Designing a nanobody against a LysR family regulator

The target is a LysR family transcriptional regulator from Acidaminococcus, possibly a single domain of the full protein. The site is a mostly helical surface with adjoining loops, where hydrophobic side chains lie among charged ones. The binder is a 122-residue nanobody. All structures and outcomes here are computed predictions, untested by experiment.

Target sequence: MEKDLVETFLTIAKVNNISEASRVLYVSQATVSYRLKQLERQVGAQLVLRQQGSRGTQLTPNGKRLLPLAQSWLSVNMAFENFQPQE

Starting nanobody: QVQLQESGGGLVQAGGSLRLSCAASGNTRRILSSGWYRQAPGKEREFVAGIGLYGSTNYADSVKGRFTISRDNAKNTVYLQMNSLKPEDTAVYYCAVMGGPGRPTGGYQTYWGQGTQVTVSS

A model of the two together, with the target as the first chain:
Amino acid sequence: MEKDLVETFLTIAKVNNISEASRVLYVSQATVSYRLKQLERQVGAQLVLRQQGSRGTQLTPNGKRLLPLAQSWLSVNMAFENFQPQE
Amino acid sequence: QVQLQESGGGLVQAGGSLRLSCAASGNTRRILSSGWYRQAPGKEREFVAGIGLYGSTNYADSVKGRFTISRDNAKNTVYLQMNSLKPEDTAVYYCAVMGGPGRPTGGYQTYWGQGTQVTVSS
């Protein structure tokens, strides 16, 4: 599970639009779509409905259930990254 | 509405360092991402660095390894640490934030600072 995949999913869920998510993340829309596909492969479920096009997106039921787990995962991952060892 | 105040620009010798700051005020709870852009005379404004809602960073190839973007959410401030400065880094540097509309639809807006001059002498 890569941090970029989780952040990309959370950003899509926040702005409900792949095009806006790419602007928030400062990457191409192709990169956003690639990361989303990779996360869906790792989770084993579709998380975002594709029928809305790039302007409008909706989460699947599994996408909605993943949100709190993804938020918790990112929080823990950042805590590991910021761990300050004692000397 | 979001207001942005840049600081930290100035004159520095090549190889030197500067730290730019961008303090945001107003409706800062809607800020989704923050970034730095620059514009040299006669050139188009170009992306320098950005930091996303959840902390991911991205840089223009010309500044990777030399510049670091960071933020302090408690102070609503974004920083650009610029190291190993070159004369070609000379430009007006603009802070920009992307703000959401506060509802599911509507316009996402980019708010710009007035800019701060960075001059790198050889």

Numbering is sequential along each chain and follows no antibody scheme. At the start, the binder's CDR1 lies against target Val24 and Tyr26, CDR2 reaches target Glu7, Leu10, Lys14 and Leu74, and CDR3 meets target Val15, Glu20, Arg23 and Val24. Every edit is in the binder, and each candidate is compared with the parent, the best design so far.

Per the model, Gly52Thr in CDR2 probably enhances recognition of the target. The glycine only grazes target Val24, whereas threonine hydrogen-bonds to target Glu7 and rests against Glu7 and Leu25. Its hydroxyl and methyl groups seem well matched to a carboxylate beside a hydrophobic side chain. Binder Tyr54 also gains a backbone hydrogen bond to target Lys3, while binder Leu53 eases off target Lys14 and binder Tyr108 loses its bond to the target Val15 backbone. This candidate becomes the parent.

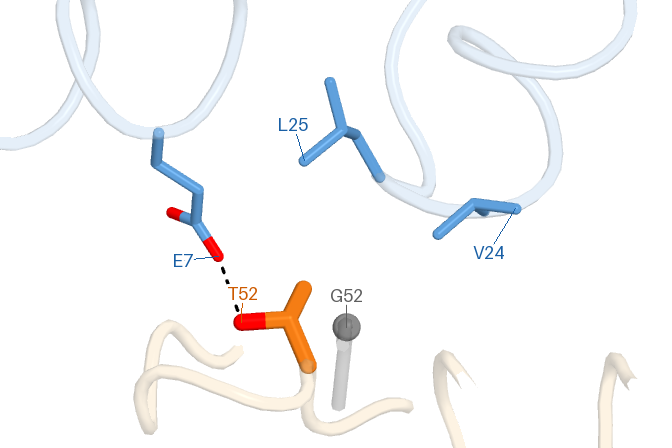
Gly52Thr beside target Glu7, Val24 and Leu25, with the old side chain gray, the new one orange and target residues blue. Throughout, dashed lines are the polar contacts of just the one model drawn; the text follows the consensus of the predictions, so the two can differ.

Due to Ser33Arg in CDR1 and Tyr54Phe in CDR2, the predicted interaction is severely undermined. Arginine keeps most of the serine's contacts but loses the hydrogen bond to target Tyr26, and binder Ser34 loses its backbone bond to the same residue. Phenylalanine still touches target Glu7, Leu10 and Leu74, but no longer engages Lys3 or Met78. Both loops give something up, so neither edit can be blamed alone. The parent stays.

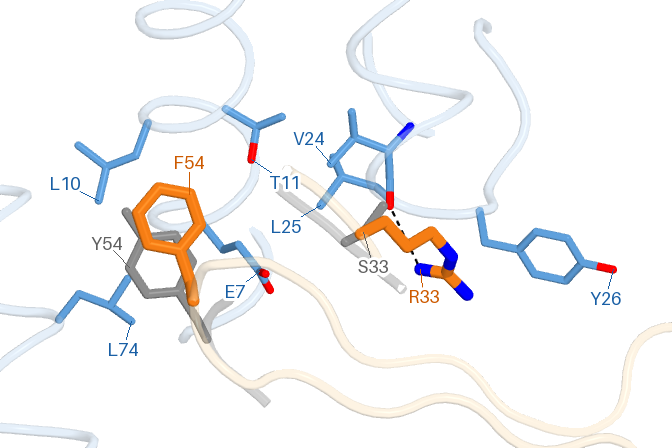
Ser33Arg and Tyr54Phe with target Glu7, Leu10, Val24, Tyr26 and Leu74.

Thr52Ala in CDR2 with Tyr108Lys in CDR3 is computed to be unfavorable for binding. Alanine keeps the contact with target Leu25 but has no hydroxyl for Glu7. In the parent, binder Tyr108 bonds to the target Lys14 backbone and leans on Val15, whereas lysine merely brushes target Arg23, a like charge. Binder Tyr54 also loses its bond to target Lys3. New packing by binder Leu53 and Met98 apparently does not compensate, and both edits are dropped.

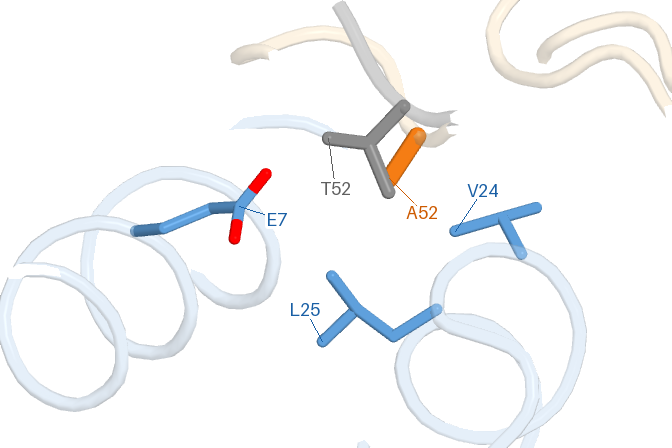
Thr52Ala beside target Glu7, Val24 and Leu25.

Applied to CDR2, Tyr54Asn and Ser56Ala are predicted to be highly detrimental to binding the target. In the parent, the tyrosine spreads across target Glu7, Leu10, Leu74 and Met78, and the serine hydrogen-bonds to Glu7. The candidate cannot be placed reliably on the target, so its contacts are unknown. Removing both a broad ring and a hydrogen-bond donor plausibly leaves this loop with little grip. Neither edit is kept.

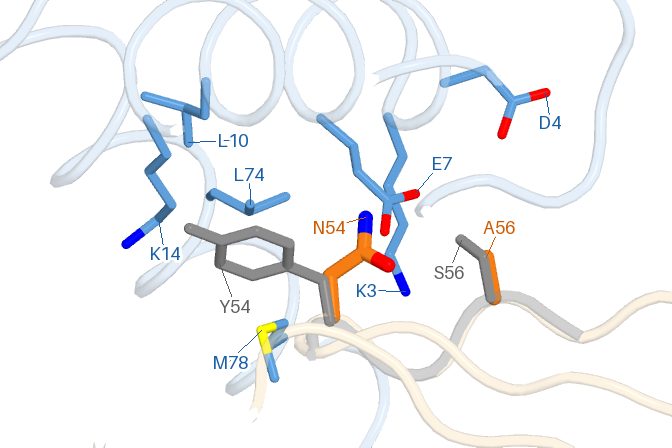
Tyr54Asn and Ser56Ala laid onto the parent's pose, near target Lys3, Glu7, Leu10, Leu74 and Met78.

Introduced together, Ser34Glu in CDR1 and Gly50Tyr in CDR2 are a major setback for predicted binding. Both positions lie by target Tyr26, which the serine bonds to through its backbone and the glycine only skims. No dependable arrangement of the complex emerges. The larger side chains may crowd the space that target Tyr26 occupies, and the parent is retained.

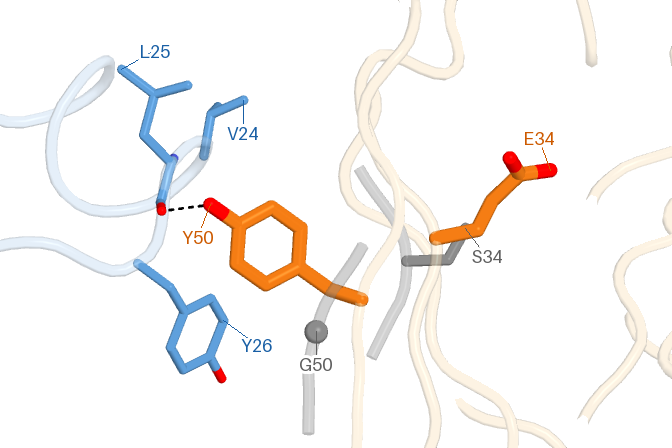
Ser34Glu and Gly50Tyr with target Val24, Leu25 and Tyr26.

Per the model, Leu32Glu in CDR1 with Tyr54Arg in CDR2 probably impairs recognition of the target, and by a wide margin. The parent's leucine lies against target Lys14 and Val24, and its tyrosine covers the patch around target Leu10 and Leu74. The candidate's placement is uncertain, but putting charges on these largely nonpolar contacts is a likely cost. The edits are set aside.

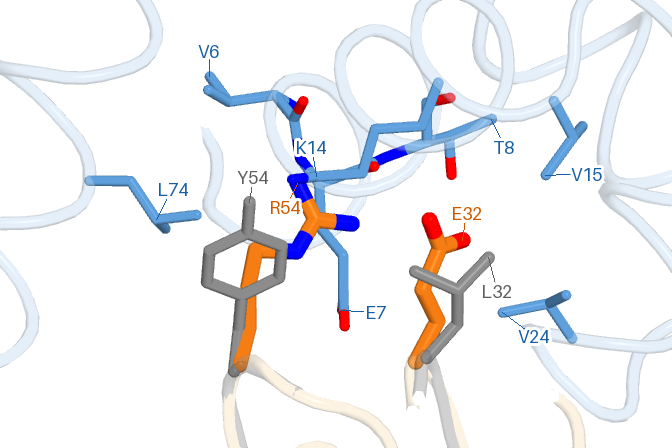
Leu32Glu and Tyr54Arg laid onto the parent's pose, near target Glu7, Lys14, Val24 and Leu74.

With Gly106Pro in CDR3, the modelled interaction is essentially undisturbed. Neither glycine nor proline makes a lasting contact with the target. Proline restricts the backbone far more than glycine does, and the loop appears to accept that without profiting from it. The parent keeps its glycine.

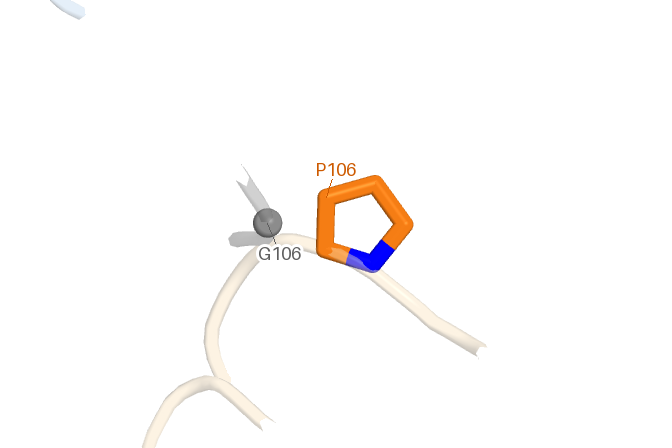
Gly106Pro, with no target residue close enough to be drawn.

Tyr54Asn on its own is strongly unfavorable for predicted binding. Binder Ser56 is still present this time, yet the model again finds no trustworthy fit, so the change at position 54 is enough to cause a large loss. A short, polar asparagine probably cannot cover target Leu10, Leu74 and Met78 as the ring does. The tyrosine stays.

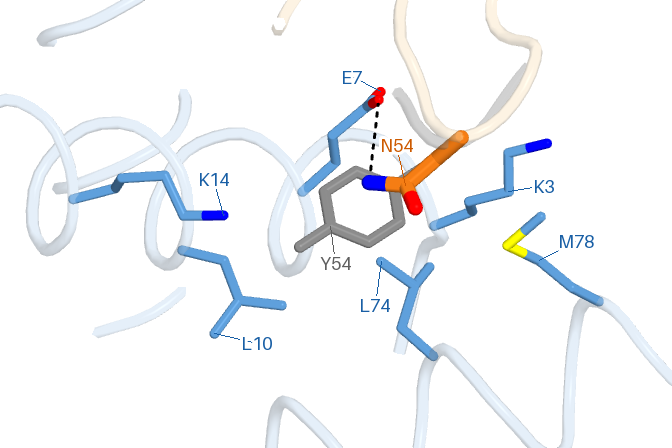
Tyr54Asn with target Lys3, Glu7, Leu10, Leu74 and Met78.

Applied to CDR2, Leu53Val and Ser56Leu are predicted to be detrimental to binding the target. Position 53 goes from a glancing touch on target Lys14 to no steady contact. At position 56, leucine lies against target Lys3 and Glu7 but cannot make the serine's hydrogen bond to Glu7, and binder Tyr54 loses its backbone bond to target Lys3. Nonpolar contact seems a poor substitute on this charged stretch, though the edits are not tested apart. The parent is unchanged.

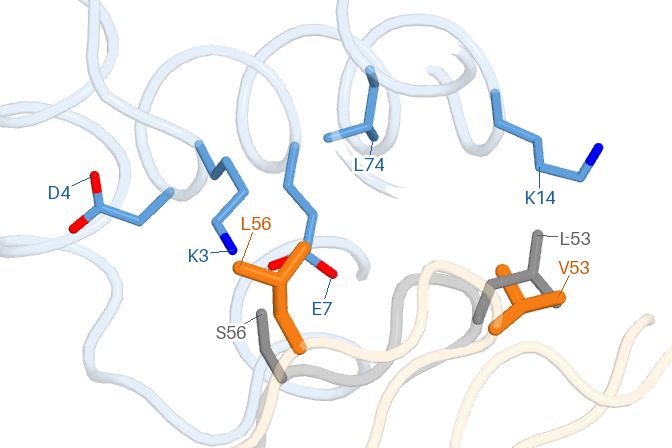
Leu53Val and Ser56Leu with target Lys3, Asp4, Glu7 and Lys14.

Introduced into this binder, Ser33Val and Tyr108Val are a large setback for computed binding. The parent's serine hydrogen-bonds to target Tyr26 and the Val24 backbone, and its tyrosine to the target Lys14 backbone. Valine side chains cannot form hydrogen bonds, which may explain the result, but the candidate is too poorly placed to show what is lost. Neither edit goes forward.

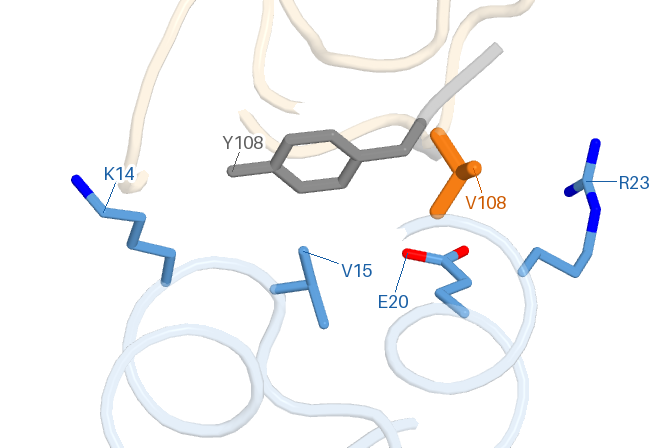
Tyr108Val laid onto the parent's pose, near target Lys14, Val15, Glu20 and Arg23.

Per the model, Ser33Thr with Thr52Ser probably impairs recognition of the target severely. Both edits preserve a hydroxyl, yet no reliable complex results, so there are no new contacts to explain the size of the loss. An added methyl at position 33 might crowd target Val24 and Tyr26, and a missing one at position 52 might loosen the fit against target Leu25. The parent stands.

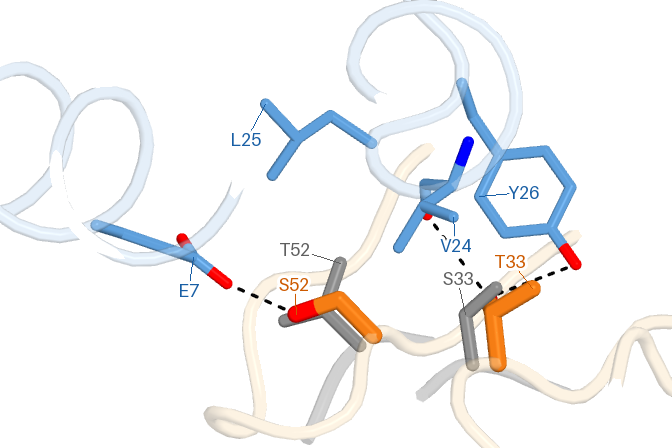
Ser33Thr and Thr52Ser with target Glu7, Val24, Leu25 and Tyr26.

Due to Tyr54Leu, the predicted interaction is greatly undermined. Leucine still reaches target Glu7, Leu74 and Met78, and its backbone bonds to target Lys3 and Glu7. However, the contact with target Leu10 disappears, as does the hydrogen bond from binder Ser56 to target Glu7. Hydrophobic character alone seems insufficient here, and the ring's reach and flat shape may help seat the whole loop. The edit is dropped.

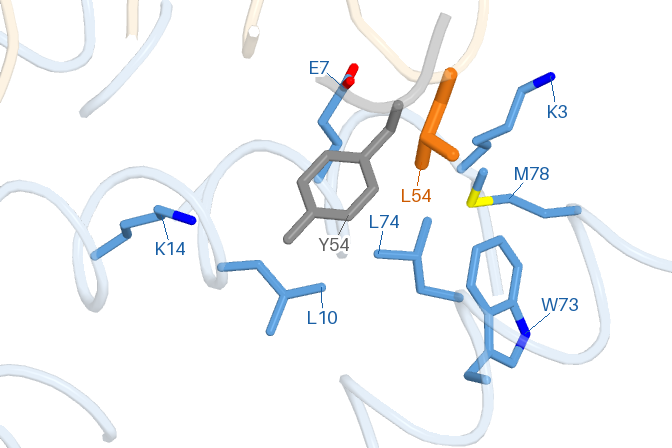
Tyr54Leu with target Lys3, Glu7, Leu10, Leu74 and Met78.

Ile51Ala with Tyr54Trp, both in CDR2, is expected to be neutral for binding. Position 51 hardly meets target Tyr26 with either side chain. Tryptophan preserves the backbone bond to target Lys3 and the packing on Glu7, Leu10, Leu74 and Met78, and it extends to target Lys14. This suggests that another large aromatic with a polar group can do the tyrosine's job. With no clear gain, the parent remains.

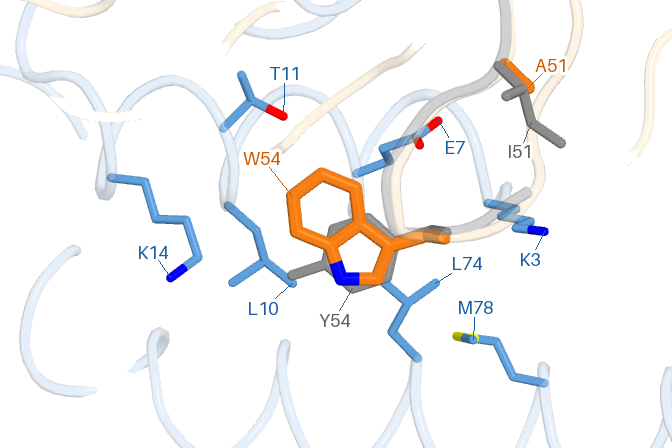
Ile51Ala and Tyr54Trp with target Glu7, Leu10, Lys14, Leu74 and Met78.

Applied to CDR3, Met98Gln and Tyr108Ile are predicted to be beneficial for binding the target. Glutamine keeps the methionine's contact with target Val24 and gives up Arg23. Isoleucine loses the tyrosine's bond to the target Lys14 backbone, but nestles among target Val15, Glu20, Arg23 and Val24 and bonds to Glu20 through its own backbone. That wider footing is a plausible source of the gain, although neither edit is tested alone. Both enter the new parent.

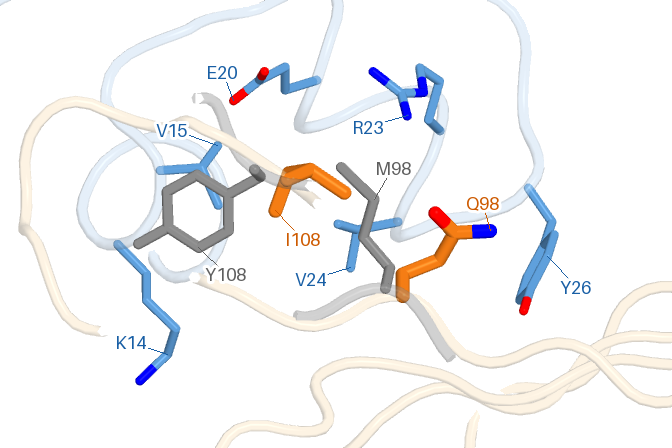
Met98Gln and Tyr108Ile with target Lys14, Val15, Glu20, Arg23 and Val24.

Introduced into this parent, Ser34Thr in CDR1 and Asn58Lys in CDR2 are an improvement for predicted binding. Threonine keeps the backbone bond to target Tyr26, and lysine lies against that residue as the asparagine does in the parent. Binder Tyr54 picks up a contact with target Leu10 that it also makes in earlier designs. The lysine sits near target Arg35, however, where like charges should repel, so the contacts do not clearly explain the gain. This candidate becomes the parent.

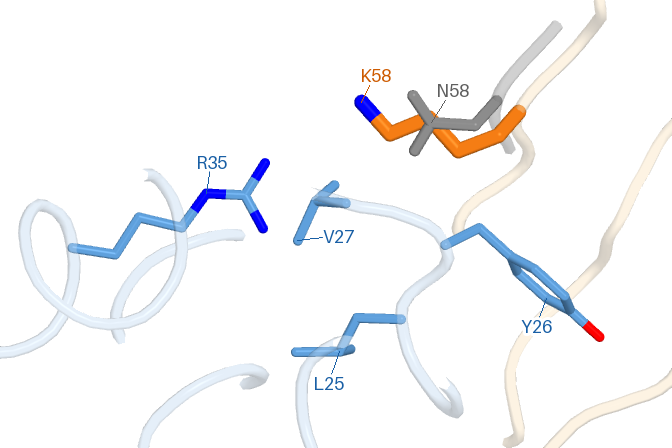
Asn58Lys with target Leu25, Tyr26, Val27 and Arg35.

Per the model, Ser56Gln in CDR2 with Gly107Gln in CDR3 probably impairs recognition of the target. The longer side chain at position 56 hydrogen-bonds to target Asp4 instead of Glu7, which it still touches, and binder Tyr54 loses its hold on target Lys3 and Met78. Position 107 makes fuller contact with target Glu20, but that apparently does not offset the disturbance in CDR2. Neither edit is kept.

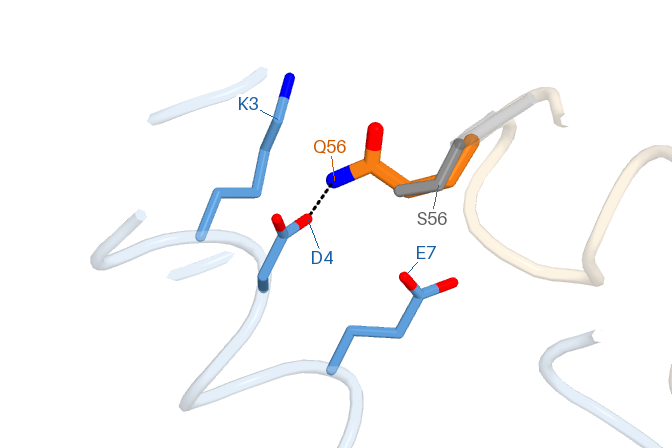
Ser56Gln with target Lys3, Asp4 and Glu7.

The best design overall carries Ser34Thr, Gly52Thr, Asn58Lys, Met98Gln and Tyr108Ile. Its predicted binding is far better than that of the starting nanobody, and its interface is modelled with confidence.

Final nanobody: QVQLQESGGGLVQAGGSLRLSCAASGNTRRILSTGWYRQAPGKEREFVAGITLYGSTKYADSVKGRFTISRDNAKNTVYLQMNSLKPEDTAVYYCAVQGGPGRPTGGIQTYWGQGTQVTVSS

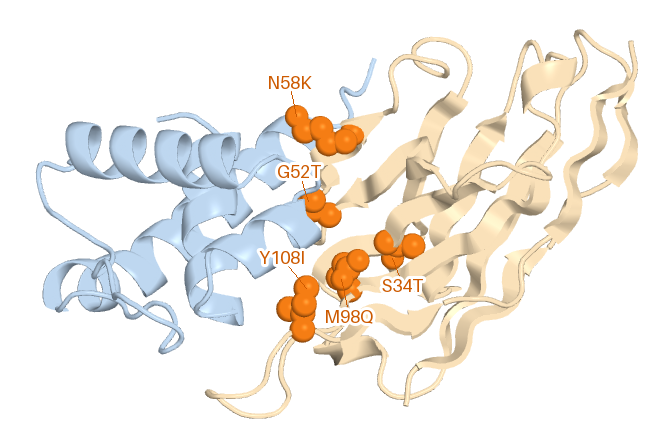
The whole final complex, with the target pale blue, the binder pale orange and the side chains that differ from the start as orange spheres.

Against this target, the predictions favor a CDR2 that offers hydroxyls to target Glu7, from threonine at binder position 52 and serine at 56. Gly52Thr is the only gain traced to a single edit. Binder position 54 does best with a large aromatic across target Leu10, Leu74 and Met78, either tyrosine or, judging from a paired edit, tryptophan. In CDR1, the favored designs keep binder Leu32 and a small, hydrogen-bonding Ser33 against target Val24, while the backbone at binder positions 34 and 35 holds target Tyr26. In CDR3, isoleucine at 108 with glutamine at 98 suits the surface around target Val15, Glu20 and Val24. Binder Thr34 and Lys58 are likewise favored as a pair, for less obvious reasons.

The predictions argue most directly against asparagine or leucine at binder position 54. On the weaker evidence of paired edits, they also disfavor replacing binder Ser33, Thr52 or Ser56, putting charge at positions 32 and 54, and placing much larger side chains at 34 and 50. Added packing is not favored where it comes with the loss of a hydrogen bond to target Glu7.